Interviewer: Let's begin with the two sequences. The target is HypA, a hydrogenase maturation factor from the Bacteroidota/Chlorobiota group: MHELSIVMGIINIAEDQARREGALAIEEIELEIGCLTTVEMAAFEAAWKQAVKATLLEHAVKMIERTPGRAACLECGEQFALNNLYDACPQCNSHLLNITQGKALRVRSLVIREDKPLHS
The starting binder, a minibinder of 69 residues: QEVYYYPVPEYEYGADGRRYRGIREYEYPARFNGRDIIVKVRVYYADDDDDDDDDDARYKLTLDDEQEV

The two are predicted to dock like this:
Amino acid sequence: MHELSIVMGIINIAEDQARREGALAIEEIELEIGCLTTVEMAAFEAAWKQAVKATLLEHAVKMIERTPGRAACLECGEQFALNNLYDACPQCNSHLLNITQGKALRVRSLVIREDKPLHS
Amino acid sequence: QEVYYYPVPEYEYGADGRRYRGIREYEYPARFNGRDIIVKVRVYYADDDDDDDDDDARYKLTLDDEQEV
């Protein structure tokens, strides 16, 4: 499943980062999933629910930003919202586009909790 | 790995309403979904002391892209 593989990758990055900082748990995770990615959100949510069990993320608050697609036409320079990856420039009908937003798939932030002994 | 000290205070907020003060940032290479990326991390420490559990510390970490190395 494409979404499960993506979810596992996110969990690996988040846990690796949390462990680098000595975390006992991740309390919040903020994700960016661009609207031009092929991620199906219902499948992503279902995979997430199962995959976070017994991980540092099991009880985390998950926040997802769906960033809209944007492109600049390489033929005419027009900048525009891009709703589908393969759509053409609305001004000149060119398919030569520089996609400037909407393809990101990443962890934006974590809030971690670490247990420090009271008074050394 | 290089660690950058923040020259000017920056703040972030968590979903819990806490304010976090930026203290450092660094980068490291990683793999995501079969691809090499560079993860840039900004570390923010909880900037209030209303935490009634003094044994726990909370940090907000912001991670910037870069998907390729």
Where on HypA does the binder sit?

Designer: HypA helps deliver nickel to hydrogenase enzymes. The modelled site combines a helical face, from the target's Gly9 to Glu21, with a strand from Leu105 to Asp115. The binder's fourth strand, roughly residues 56 to 65, pairs with that target strand, and its second strand, residues 20 to 32, lies across the helix. The binder's loop at Ala15 and Asp16 reaches the target's Glu28 and Met63.

Interviewer: How firm is the evidence?

Designer: Every structure here is a prediction, and each verdict on binding is computed from such structures, not measured.

Interviewer: The first variant carries A15K and L61Q. Might it be expected to bind the target more poorly?

Designer: Yes, much poorer binding is predicted, so the parent sequence stays as it is. There, Ala15 sits in a loop, with its backbone hydrogen-bonded to the target's Glu28 and its small side chain against Met63. Leu61, mid-strand, packs on the target's Gln17, Glu21, Leu110 and Ile112. The variant's predicted complex is too uncertain for its new contacts to be read. Polar Gln61 probably suits the greasy Leu110 and Ile112 less well, but the two mutations can't be separated.

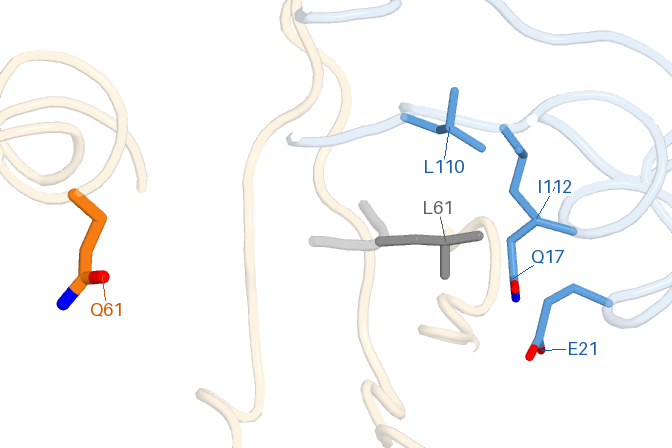
L61Q modelled on the earlier design's pose, with the old side chain in gray, the new one in orange and the target's Gln17, Glu21, Leu110 and Ile112 in blue. Throughout, dashed lines are the polar contacts of just the one model drawn; the description keeps to bonds found in a majority of the models.

Interviewer: Next is D56Y, at the start of the fourth strand. What is its impact on binding strength?

Designer: Predicted binding strength increases, and D56Y joins the parent sequence. Asp56 forms a salt bridge with the target's Arg113 but also sits near Asp115, which carries the same negative charge. Tyr56 gives up the salt bridge and still packs on Arg113. Elsewhere, the binder's Tyr26 gains packing on Glu21, while Leu63 loses Leu110 and Asp65 loses Arg106. A likely reason for the gain is that a neutral aromatic ring can cover Arg113 without repelling Asp115.

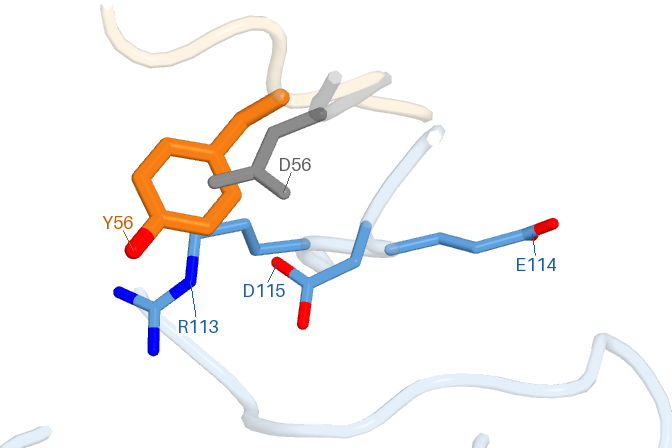
D56Y beside the target's Arg113, Glu114 and Asp115.

Interviewer: Now Y56R together with L61N. How does this variant fare compared with the parent sequence?

Designer: It fares far worse in the predictions, and neither mutation is kept. In the parent sequence, Tyr56 lies on the target's Arg113, and Leu61 covers Gln17, Glu21 and Ile112 while its backbone pairs with Leu110. No trustworthy arrangement emerges for the variant. Arg56 would put a second positive charge near Arg113, and Asn61 is smaller and more polar than leucine. Either could plausibly hurt, and this pair doesn't say which does.

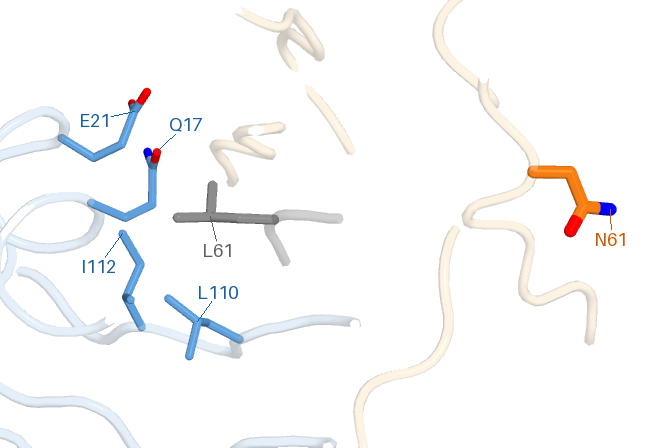
L61N modelled on the earlier design's pose, near the target's Gln17, Glu21, Leu110 and Ile112.

Interviewer: The next variant combines G14N and V41Y. Is it expected to bind more poorly?

Designer: Yes, much more poorly, according to the predictions, so the parent sequence is unchanged. Gly14, at the end of the first strand, only grazes the target's Glu28. Val41, on the third strand, packs on Gln17. The predicted pose is again too unsure to show what Asn14 and Tyr41 do. Both new side chains are larger, so crowding is a possible cause, but the blame can't be assigned.

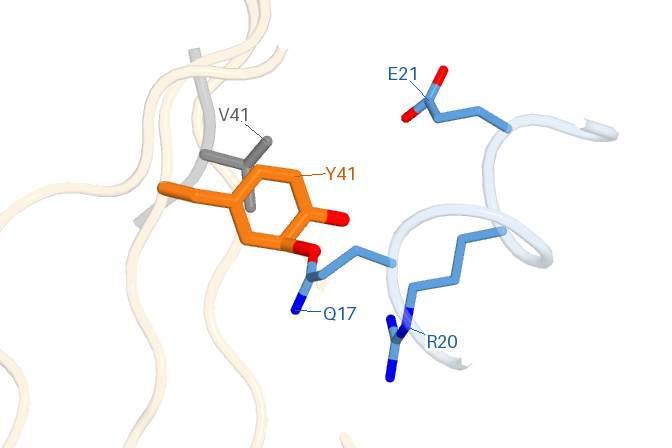
V41Y near the target's Gln17, Arg20 and Glu21.

Interviewer: What do F32L and L61E, introduced together, do to binding strength?

Designer: It is predicted to fall sharply, and both mutations are dropped. Phe32, at the end of the second strand, packs on the target's Ile13. Leu61 holds its usual place against Gln17, Glu21 and Ile112. The model can't place the variant with confidence. Glu61 would bring a negative charge close to the target's Glu21, which is a reasonable suspect, but Leu32 also removes an aromatic ring, so the cause stays open.

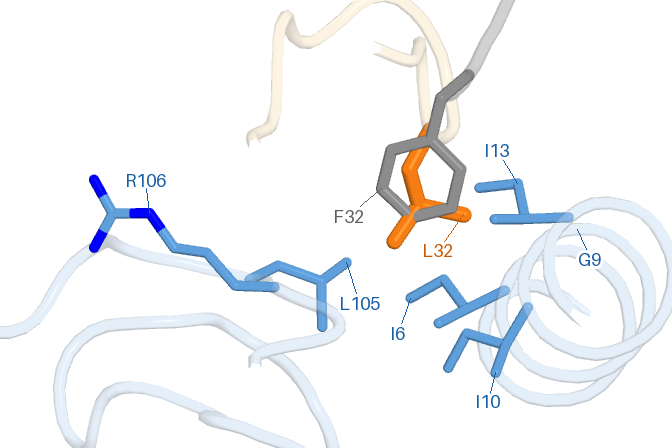
F32L near the target's Ile6, Gly9, Ile10, Ile13, Leu105 and Arg106.

Interviewer: A single mutation now, N33L, in the loop after the second strand. How does it compare with the parent sequence?

Designer: It fares about equally in the predictions, so the parent sequence stands. Asn33 has no steady contact with the target there. Leu33 does find one, packing on the target's Ile6, as suits two greasy side chains. Small gains appear elsewhere too: Tyr59 hydrogen-bonds to Glu114, Leu63 packs on Ser109, and Asp65 hydrogen-bonds to the backbone of Val107. The contacts don't explain why these additions bring no predicted benefit.

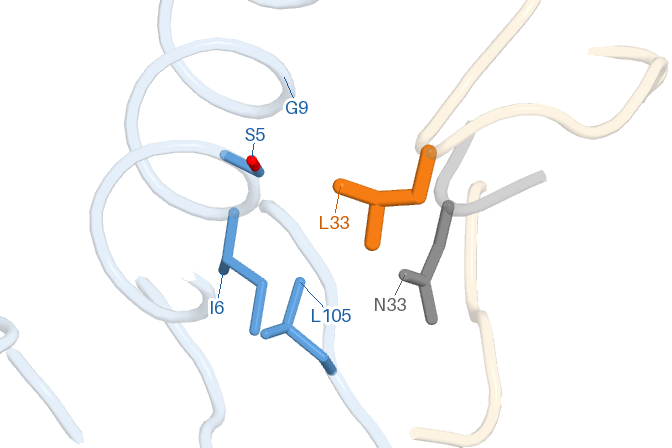
N33L near the target's Ser5, Ile6, Gly9 and Leu105.

Interviewer: G14R returns to the end of the first strand. Should we expect poorer binding?

Designer: Yes, far poorer binding is predicted, and the mutation isn't kept. Gly14 barely meets the target's Glu28, whereas Arg14 forms a salt bridge with it. New contacts also appear at Tyr59, Gln67 and Val69. Yet the neighboring Ala15 loses both its backbone hydrogen bond to Glu28 and its packing on Met63. Perhaps the large arginine displaces the loop, so that one attractive charge pair costs the contacts beside it.

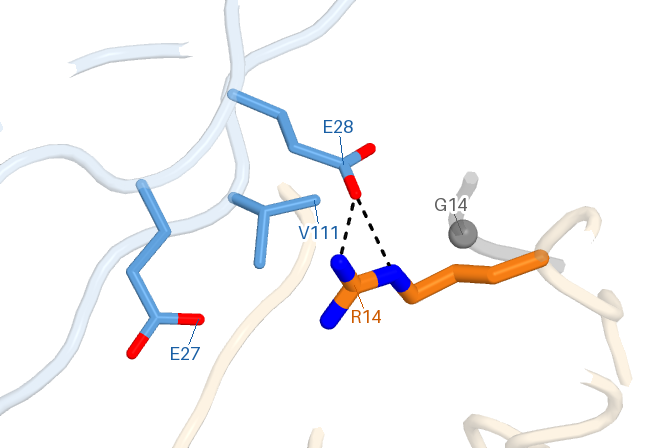
G14R near the target's Glu27, Glu28 and Val111.

Interviewer: T62I and D65M both fall on the fourth strand. What is their impact on binding strength?

Designer: Predicted binding strength rises by a large margin, and both mutations enter the parent sequence. Residue 62 only skims the target's Arg108 and Ser109, as threonine or as isoleucine. Residue 65 changes more: Asp65 lightly touches Arg106, while Met65 packs on Ile13, Arg106 and Val107. A long, nonpolar side chain plausibly suits Ile13 and Val107 better than a charged one. The contacts point to D65M, though T62I may contribute, since the two are never tried apart.

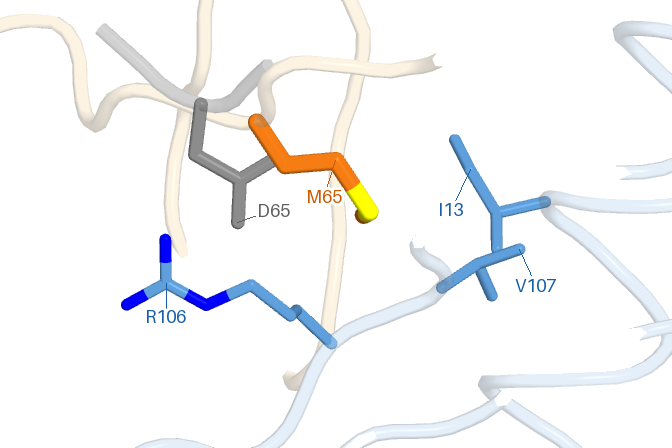
D65M near the target's Ile13, Arg106 and Val107.

Interviewer: F32L comes back, this time with R58K. How does the pair fare against the parent sequence?

Designer: Far worse, by prediction, so Phe32 and Arg58 remain. Phe32 now packs on the target's Gly9, Ile10, Ile13 and Leu105, and Leu32 keeps only Ile13. Arg58, on the fourth strand, packs on Glu27 and Arg113 and forms a salt bridge with Glu27. Lys58 keeps the salt bridge but loses Arg113. The smaller leucine probably fills the greasy pocket less well, though the lysine may share the blame.

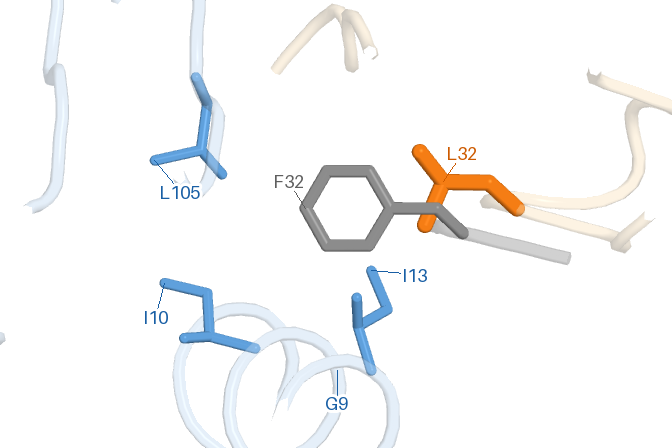
F32L near the target's Gly9, Ile10, Ile13 and Leu105.

Interviewer: Then G14D with D16S, on either side of Ala15. Might this variant bind more poorly?

Designer: No; binding is predicted to be similar, and the parent sequence doesn't change. Asp16 has its backbone hydrogen-bonded to the target's Glu28, but its negative side chain lies near Glu27 and Glu28. Ser16 removes that charge and only brushes Glu28. Asp14, meanwhile, places a negative charge near Glu28. Ala15 loses its packing on Met63, and Tyr59 gains a hydrogen bond to Glu114. One repulsion may simply replace another.

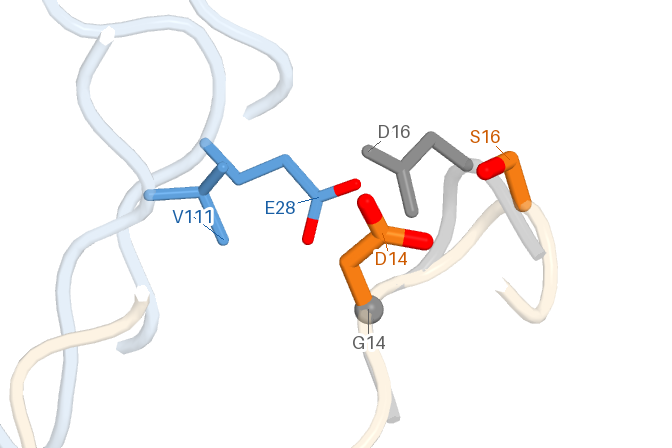
G14D and D16S near the target's Glu28 and Val111.

Interviewer: Y28R is on the second strand, facing the helix. What does it do to binding strength?

Designer: Predicted binding strength is essentially unaffected, so Tyr28 stays. It hydrogen-bonds to the target's Gln17 and packs on Gln17 and Arg20. Arg28 keeps a hydrogen bond to Gln17 and packing on Arg20, and adds a salt bridge with the target's Asp16. It also sits near Arg20, which is positive too, and the binder's Leu61 loses its packing on Gln17. The attraction to Asp16 may be offset by those costs.

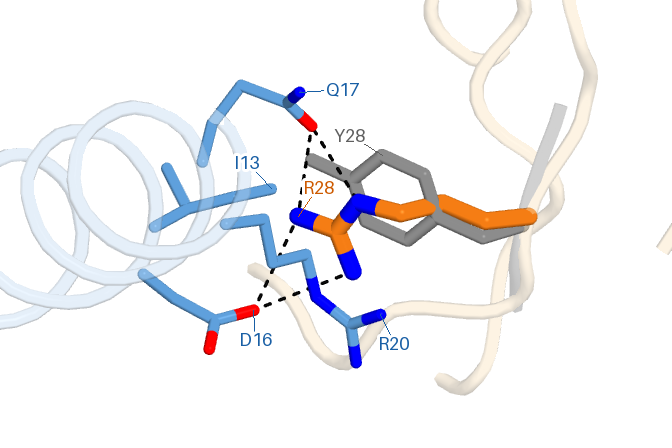
Y28R near the target's Ile13, Asp16, Gln17 and Arg20.

Interviewer: D55G and A57E flank Tyr56. How does this pair compare with the parent sequence?

Designer: About equally in the predictions, so neither is adopted. Residue 55, in the loop, barely meets the target's Lys116 as aspartate or as glycine. Ala57 pairs backbone to backbone with Glu114, and Glu57 keeps that pairing while packing on Lys116. The binder's Asp53 also gains a salt bridge with Lys116. These extra contacts lie at the edge of the site, which may be why they count for little.

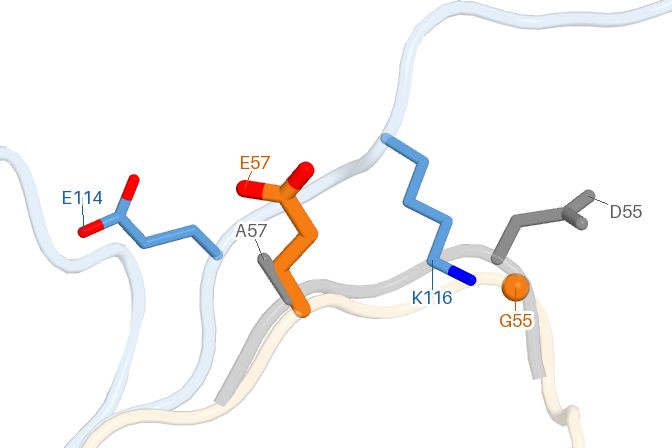
D55G and A57E near the target's Glu114 and Lys116.

Interviewer: R35I and E68V are next. Is poorer binding expected?

Designer: No, the predictions put binding at about the same level, and the parent sequence is kept. Neither position has a steady contact with the target, before or after. The one recorded loss is Met65's packing on Ile13. With both residues away from the interface, a small effect is unsurprising.

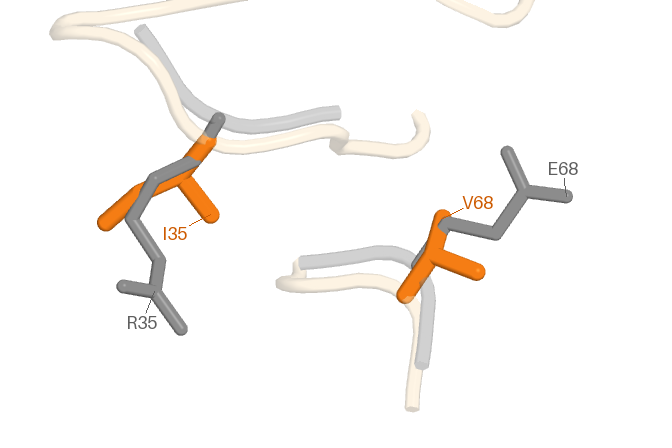
R35I and E68V, with no target residue close enough to be drawn.

Interviewer: A46V also lies away from the target, on the third strand. What is its impact?

Designer: Predicted binding strength decreases, so Ala46 stays. Neither alanine nor valine touches the target here. Even so, Ala15 loses its backbone hydrogen bond to Glu28 and its packing on Met63, and Asp16 moves away from Glu27. The bulkier valine may shift the binder's own fold, but the contacts don't show how.

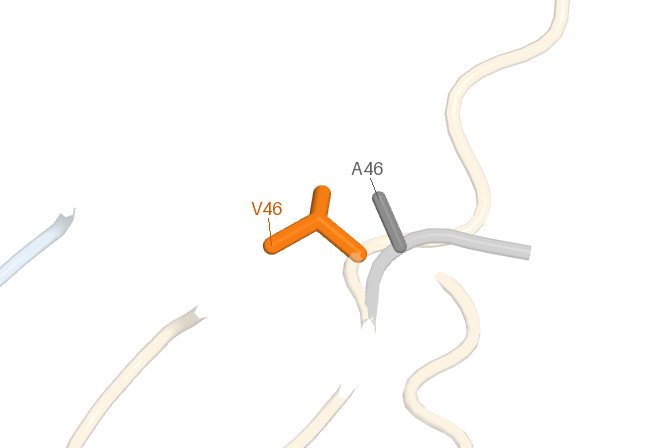
A46V, with no target residue close enough to be drawn.

Interviewer: Now A57E on its own. How does it fare?

Designer: It fares about as well as the parent sequence in the predictions, and isn't carried forward. Glu57 again keeps the backbone pairing with Glu114 and packs on the target's Lys116. Opposite charges should make them comfortable neighbors, yet no gain is predicted even without D55G.

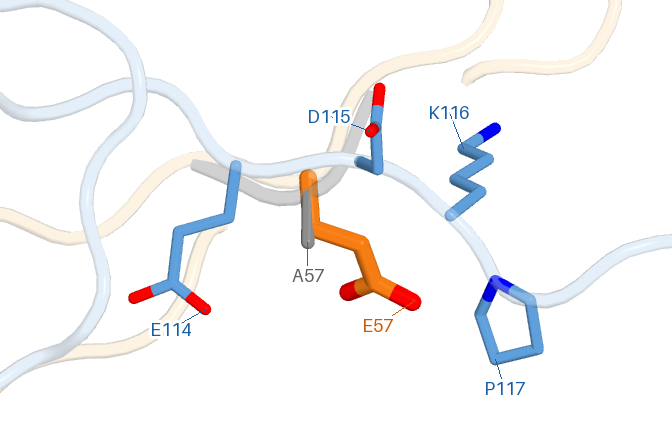
A57E near the target's Glu114, Asp115, Lys116 and Pro117.

Interviewer: And A15S combined with Y28R: might it bind more poorly?

Designer: No; similar binding is predicted, and the parent sequence stands. Ser15 keeps the backbone hydrogen bond to the target's Glu28 and adds another, but gives up Ala15's packing on Met63. Arg28 repeats its earlier pattern, gaining Asp16 while sitting near Arg20, and Leu61 again loses Gln17. The polar gain and the lost packing may roughly cancel.

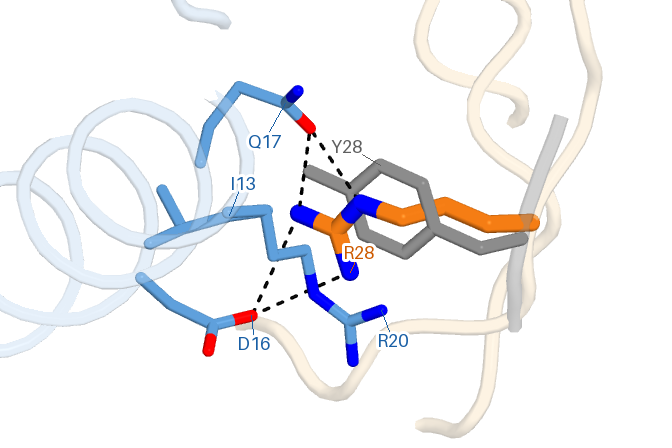
Y28R, from the variant that also carries A15S, near the target's Ile13, Asp16, Gln17 and Arg20.

Interviewer: Which design comes out on top?

Designer: The one carrying D56Y, T62I and D65M, predicted to bind far better than the starting binder: QEVYYYPVPEYEYGADGRRYRGIREYEYPARFNGRDIIVKVRVYYADDDDDDDDDYARYKLILDMEQEV

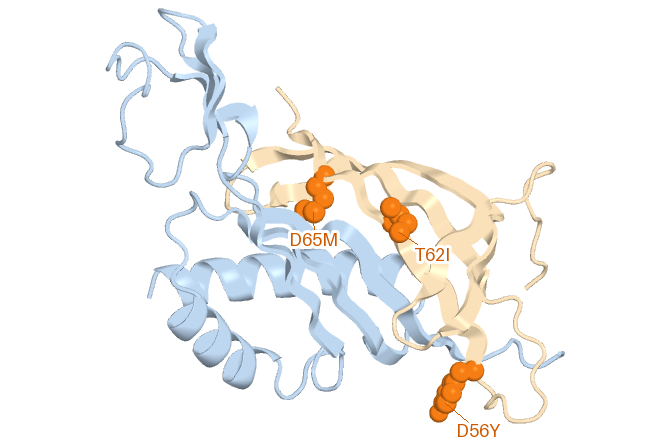
The whole final complex, with the target in pale blue, the binder in pale orange and the changed side chains as orange spheres.

Interviewer: So what does this target want from a binder?

Designer: The predictions favor a fourth strand that pairs with the target's strand and offers it mostly nonpolar side chains. Leu61 looks central: glutamine, asparagine and glutamate all coincide with large losses, though always alongside another mutation. Position 65 seems to want a long, greasy side chain such as methionine, with the caveat that T62I arrives with it. Position 56 favors tyrosine over aspartate, near Arg113.

On the second strand, a large aromatic at position 32 appears to suit the pocket around Ile10, Ile13 and Leu105. Leucine there does badly twice, but never alone. Arg58 is worth keeping for Glu27 and Arg113, though its own weight is untested. Position 28 tolerates tyrosine or arginine.

Near Glu28, keep the loop small and undisturbed. Arginine at position 14 is predicted to be costly despite its salt bridge, and even the distant A46V coincides with lost loop contacts. Extra contacts at the rim, from Leu33 or Glu57, bring no predicted gain. The broader lesson is to protect the nonpolar center first, and not to assume that one more charge pair or hydrogen bond means stronger binding.